A phenylalanine in a strand near the N terminus of bis(5'-nucleosyl)-tetraphosphatase [asymmetrical] offers its aromatic ring to a 74-residue minibinder.

Target sequence: MVFEKACGAVIYREEKAKVLYLLLMHKEGHWDFPKGHVEHGEGEMETARREILEETGIRDVEFAPGFRRIINYAHMRDEVRVQKQVVFFLGKTKSSKVKLSKEHKKMRWVNLKDALATLTYENAKNVLRAADARLAKDRVERG

Starting binder: QLFDPDATLQRFLEQMKDAGFTPAYLRAFDKAMRKEMAKQTFDPNDPKAGMEKMEDIVEAIIASGLTEDDEDYQ

In silico complex, binder last:
């Protein structure tokens, strides 16, 4: 049994009062948020910022206070059980340009409906729904 | 070779901590594993049975939906 930890974020930007979410397609063909493994001595937010920069080139991410979603799951890799924990934050950017790393082959900026249709995994869709609910709550409180 | 559940538990807790798992996950695993050790259900002559029990605990944590933030990481 082995243990792996990853951190990333639901990245969004606002365009003419519309929210667009950033999705990446991994070389293996699945659509997900930017994320990657924790390196020794890193905190969760530090990991997320480093992976976002490495995978997308985005530097100007502001994380929403208190938004943090944990996913625990297991899968088999070469007859070894892998226990995985993933933490997602919610981050705003003003950047629209994405510079993909070699590990990804496509990106999309999409609204909620298209993001739910594009994401490969149900647990990622649940994180996205939580992120969108948080943004809706934040809009009500501002206005 | 005998299965040493205390040494195995400590090794896994260290691996989880080194990987960056939340303290909430570590506490849930430690508590569940110590509860199983207190039942004395492990055959010390069967290391595979001990590992199967630890896999059951991992599956139970996943099924519980452990998603709360750990204040120790904030």

That ring, target F3, meets binder F12, Q15, M16 and A19 in helix 1 and F21 in the following loop. Helices 2 and 3 reach other target residues, including N72, R81 and Q83. All structures and outcomes here are computed from models of the interface rather than measured. Each design makes one substitution in the template, the best binder so far.

## Design 1: M16->W

Binder M16, in helix 1, rests against target F3; what does M16->W do? Predicted affinity decreases, and the binder cannot be placed reliably on the target. The rigid indole may be too bulky for the space a flexible methionine fills.

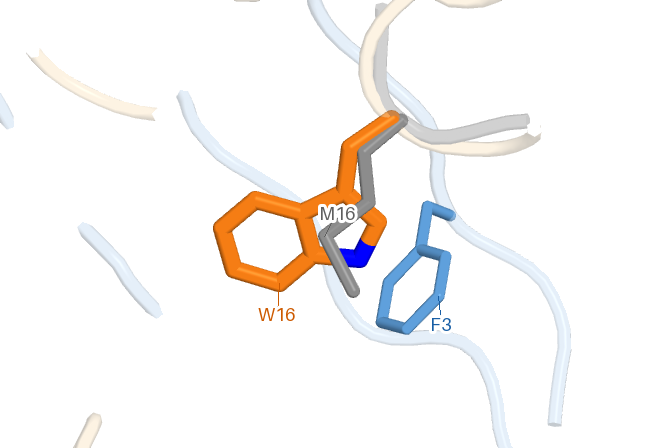
M16->W beside target F3, with the old side chain gray, the new one orange and target residues blue. Throughout, dashed lines are the polar contacts of just the one model drawn; some don't hold up in repeat predictions, and the text doesn't count them.

## Design 2: V58->W

What happens when V58->W enlarges a helix 3 residue that touches target Q83? Predicted affinity is essentially unchanged, so the template stays. W58 reaches target F3 as well as Q83, but binder T22 loses its hydrogen bonds to target Q85, and binder F21 leaves target K84. The gain and losses plausibly cancel.

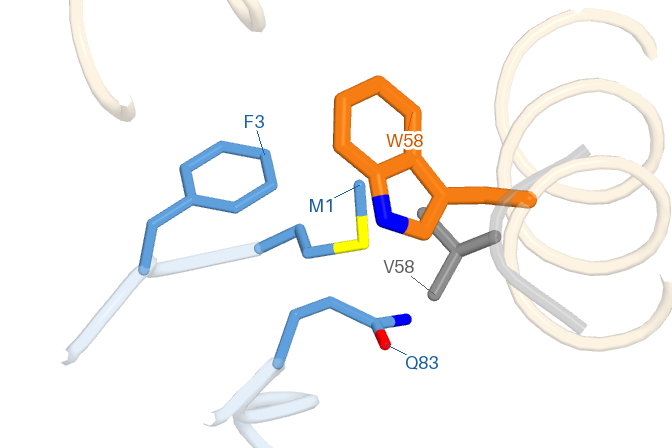
V58->W with target M1, F3 and Q83.

## Design 3: D18->T

Binder D18, in helix 1, has no lasting contact with the target; does D18->T matter? Predicted affinity holds level, and the substitution is not kept. T18 makes no steady contact either, which may be why. Elsewhere, binder M51 meets target M1 and binder Y73 meets target R68, without evident benefit.

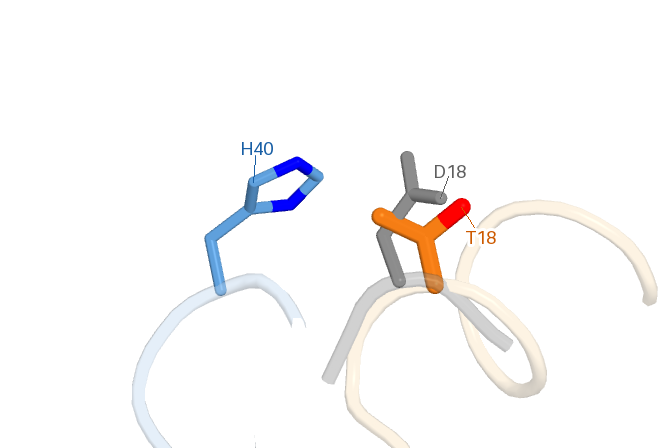
D18->T with target H40.

## Design 4: M16->Y

How does M16->Y fare, putting a phenol in place of the methionine against target F3? Predicted affinity is much lower, and no dependable bound arrangement emerges. Together with tryptophan, this suggests that large aromatic side chains fit poorly at this point in helix 1.

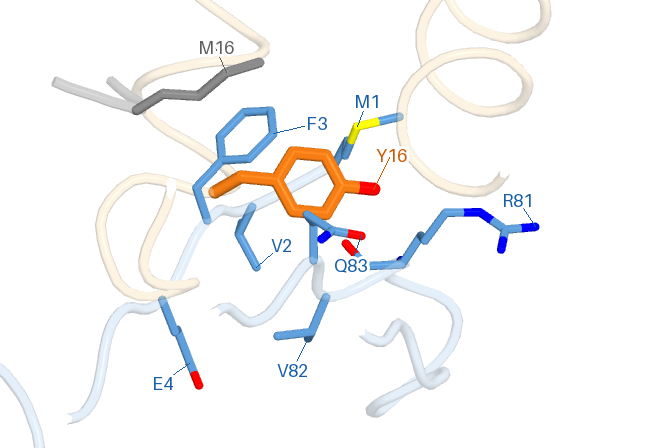
M16->Y laid onto the template's pose, with target residues including F3, R81 and Q83.

## Design 5: A19->Y

Binder A19 touches target F3 from the end of helix 1; what follows from A19->Y? Predicted affinity decreases sharply. The binder's position becomes uncertain, perhaps because a ring cannot settle where only a methyl group sits in the template.

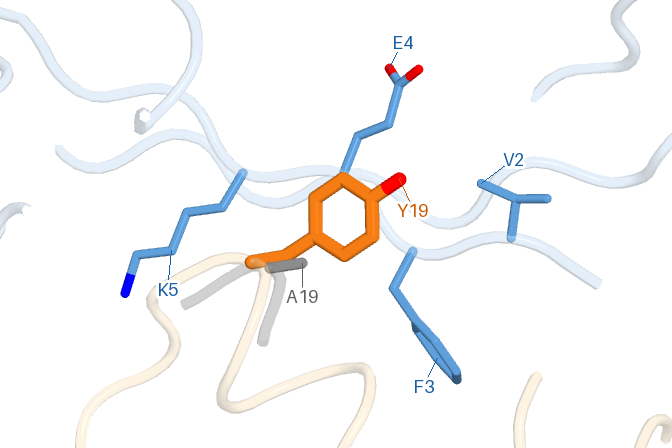
A19->Y with target V2, F3, E4 and K5.

## Design 6: G20->E

In the binder's loop, G20 makes a backbone hydrogen bond to target K5; what does G20->E bring? The result is a large decrease in predicted affinity, with no trustworthy model of the complex. Glutamate could in principle pair with lysine, but the loop may need a backbone shape that glycine adopts most easily.

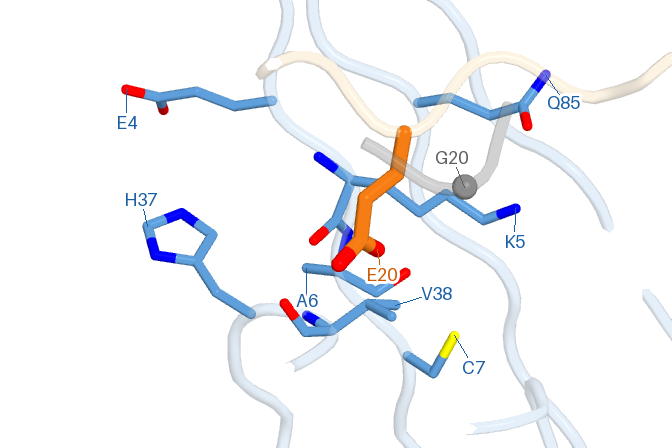
G20->E laid onto the template's pose, with target residues including K5, H37 and V38.

## Design 7: G20->P

What if G20->P stiffens the same loop residue, whose backbone bonds to target K5? Predicted affinity is far lower, and the binder finds no convincing placement. Proline restricts backbone angles and lacks an amide hydrogen, either of which could disrupt this turn.

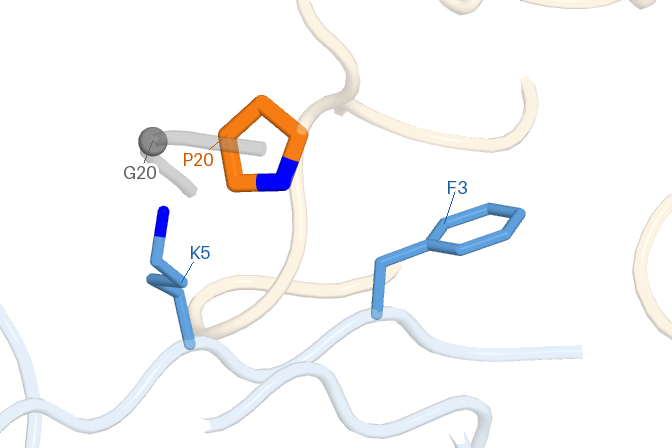
G20->P laid onto the template's pose, near target F3 and K5.

## Design 8: G20->D

How does a shorter acid, G20->D, serve in place of the glycine bonded to target K5? Predicted affinity decreases steeply, and the binding mode is unresolved. Since all three replacements behave alike, the likely cause is the loss of glycine itself, with its small size and conformational freedom.

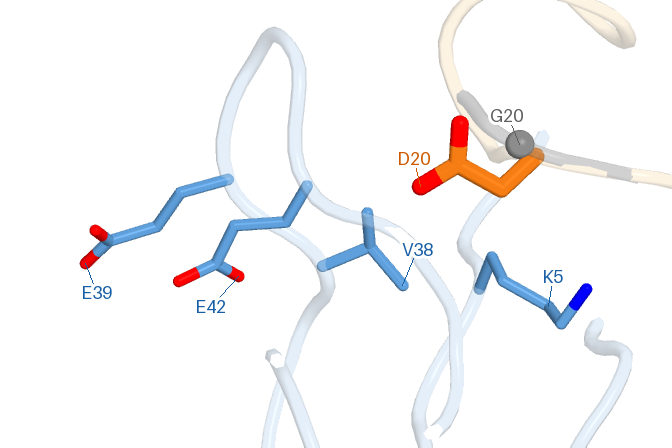
G20->D laid onto the template's pose, with target K5, V38, E39 and E42.

## Design 9: M16->I

What does M16->I do to the helix 1 position where methionine lies against target F3? Predicted affinity increases, and this design becomes the template. I16 keeps the F3 contact, while binder E59 now packs against its salt-bridge partner, target R81. A compact aliphatic side chain probably fits beside F3 better than the aromatics do, with less flexibility to lose than methionine.

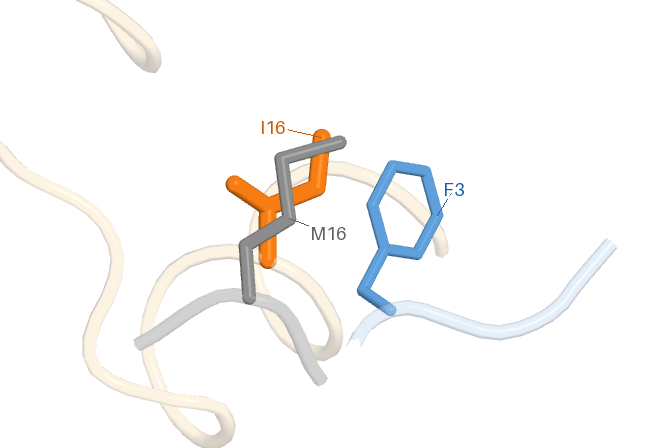
M16->I beside target F3.

## Design 10: A19->V

With I16 in place, how does A19->V affect the binder, whose alanine touches target F3? Predicted affinity is much lower, and the models give no reliable docking. Valine branches next to the backbone, which may crowd this spot or strain the end of helix 1.

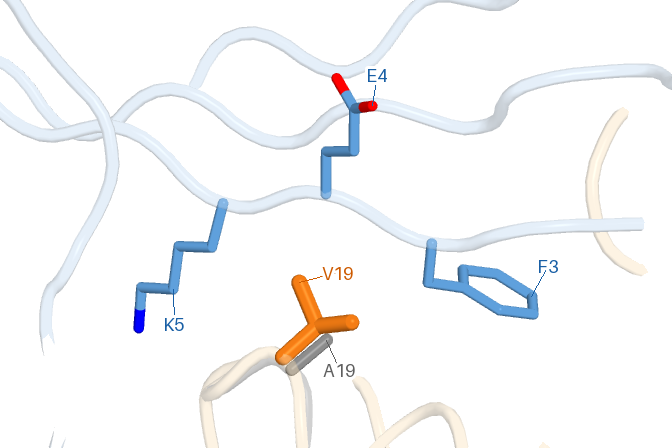
A19->V with target F3, E4 and K5.

## Design 11: F12->R

Binder F12, in helix 1, lies against target M1 and F3; what comes of F12->R? Predicted affinity decreases greatly, leaving the bound arrangement in doubt. A charged side chain is presumably a poor substitute for a ring beside two nonpolar partners.

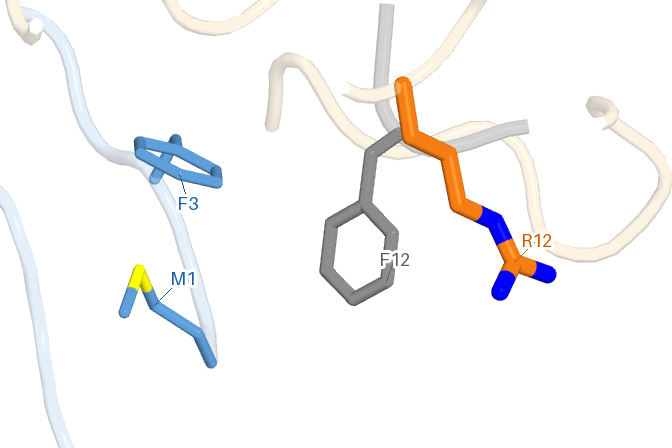
F12->R with target M1 and F3.

## Design 12: Y25->F

Binder Y25, in helix 2, contacts target N72; does removing its hydroxyl with Y25->F make a difference? Predicted affinity is far lower. F25 still touches N72, while binder F21 loses contact with target K5. The hydroxyl may suit these polar surroundings, but the contacts do not explain so large an effect.

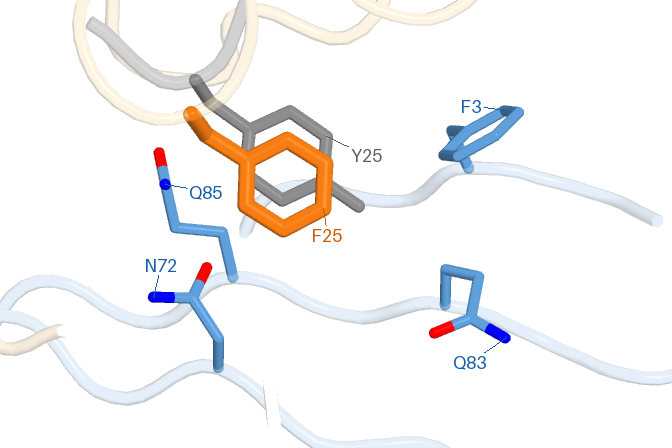
Y25->F with target F3, N72, Q83 and Q85.

## Design 13: A19->L

What happens when A19->L lengthens the helix 1 alanine next to target F3? Predicted affinity stays about the same, and the template keeps alanine. L19 touches F3, but the binder shifts. Its F21 and Y25 gain contacts with target Q83, and Y25 also reaches F3. In exchange, binder E55 stops packing against target M1 and R81, and binder V58 leaves Q83. Leucine, branching farther out than valine and more flexible than tyrosine, seems to be accommodated through this trade.

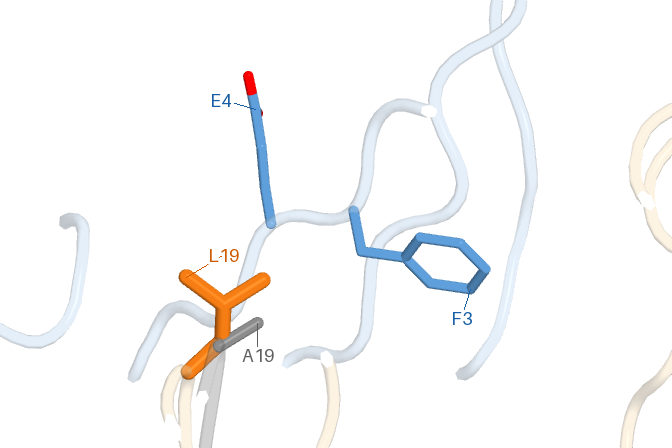
A19->L with target F3 and E4.

## Design 14: I62->H

Binder I62, in helix 3, lies across target N72, Y73 and A74; what is the effect of I62->H? This design has lower predicted affinity. H62 retains target N72 and Y73 but loses A74, and the more polar imidazole may cover this patch less well than a hydrocarbon.

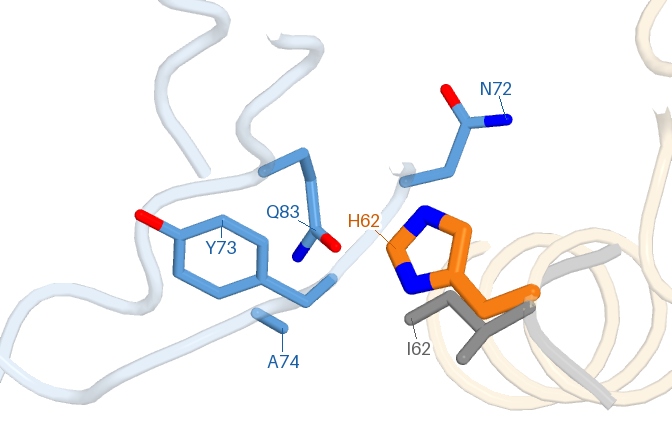
I62->H with target N72, Y73, A74 and Q83.

## Design 15: F21->Y

The binder's loop residue F21 nestles among target F3, E4, K5, K84 and Q85; what does adding a hydroxyl with F21->Y do? Predicted affinity increases greatly, and this design, carrying I16 and Y21, becomes the template. Y21 hydrogen-bonds to the backbones of target E4 and Q85 while packing against both and K5. This bridge between strands probably explains the gain.

Nearby contacts also change. Binder Q15 and F29 gain contact with target F3, binder A19 switches from F3 to target E4, and binder T22 gives up its hydrogen bonds to target Q85.

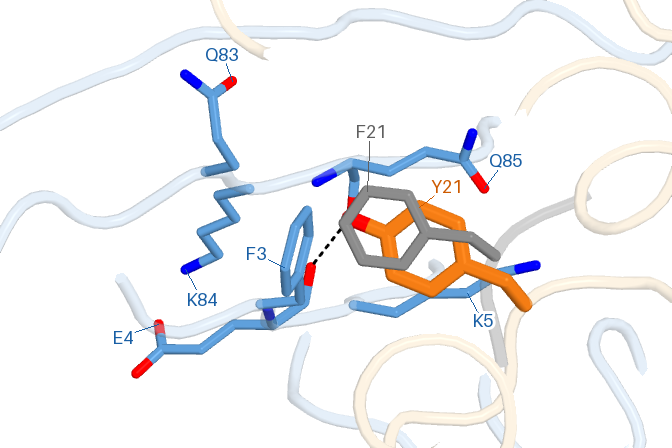
F21->Y with target F3, E4, K5, Q83, K84 and Q85.

## Design 16: I62->F

Binder I62 now touches target N72 and Q83; how does I62->F compare? There is little change in predicted affinity, so isoleucine stays. F62 keeps both partners, reaches target F3 and makes a backbone hydrogen bond to N72, while binder E59 meets target A74. Binder F29 loses F3, however, so one ring may simply take over from another.

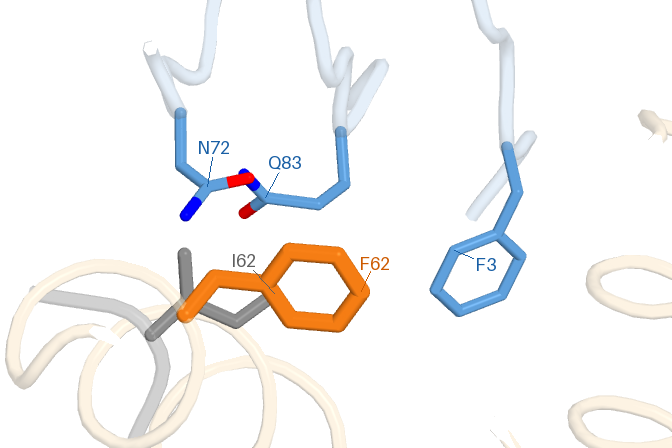
I62->F with target F3, N72 and Q83.

## Design 17: Y25->Q

In this template, binder Y25 only grazes target N72 and Q85; what does Y25->Q change? Predicted affinity decreases. Q25 hydrogen-bonds to target K5 and Q85, and binder A19 regains target F3, but packing is lost between binder Y21 and target E4 and between binder F29 and F3. The tyrosine may support its neighbours in a way that new hydrogen bonds cannot replace.

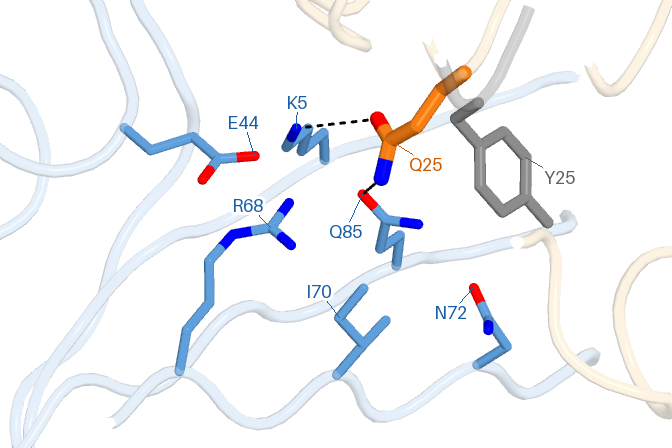
Y25->Q with target residues including K5, N72 and Q85.

## Design 18: A19->V

Now that binder A19 rests against target E4, how does A19->V fare alongside Y21? Predicted affinity is much lower. V19 touches target F3 and E4, while binder F29 loses F3. Valine is costly in both templates, consistent with a poor fit for branching close to the backbone.

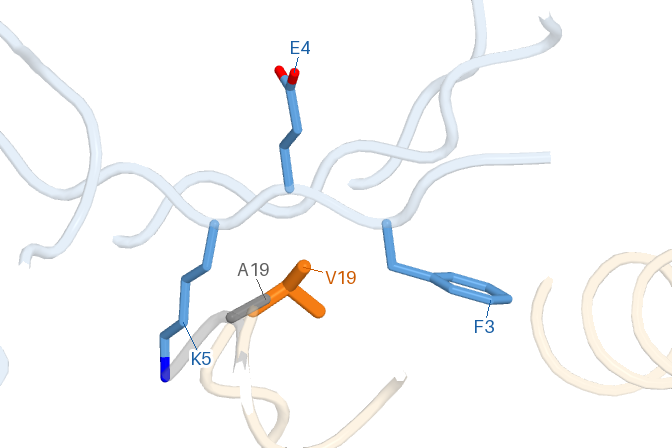
A19->V with target F3, E4 and K5.

## What this target wants

The best design is design 15, M16->I/F21->Y, with much higher predicted affinity than the starting binder and a confidently modelled interface.

Final binder: QLFDPDATLQRFLEQIKDAGYTPAYLRAFDKAMRKEMAKQTFDPNDPKAGMEKMEDIVEAIIASGLTEDDEDYQ

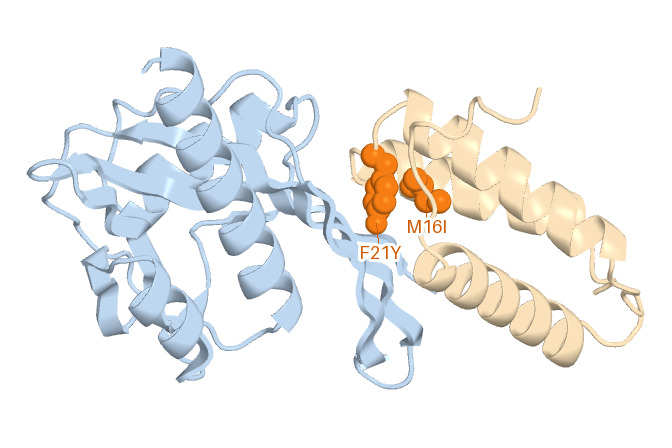
The final complex, with the target pale blue, the binder pale orange and the side chains from M16->I/F21->Y as orange spheres.

The predictions favor a snug, mostly nonpolar cradle for target F3, formed by binder F12, Q15, I16, F29 and V58, with a compact aliphatic residue at 16. In the binder's loop they favor glycine at 20, bonded to target K5, and tyrosine at 21, linking the backbones of target E4 and Q85. Alanine suits binder position 19, although leucine is tolerated. Position 25 appears to need both the ring and hydroxyl of tyrosine, and 62 does best with a hydrophobic side chain. Binder E55, D56 and E59 form salt bridges with target R81, as binder E68 does with target R68, though no substitution tests these.

The models argue against aromatics at binder position 16, valine or tyrosine at 19, replacing G20, arginine at 12 and histidine at 62. Larger rings at 58 or 62 reach target F3 but bring no predicted gain, so a new contact should be weighed against those it displaces.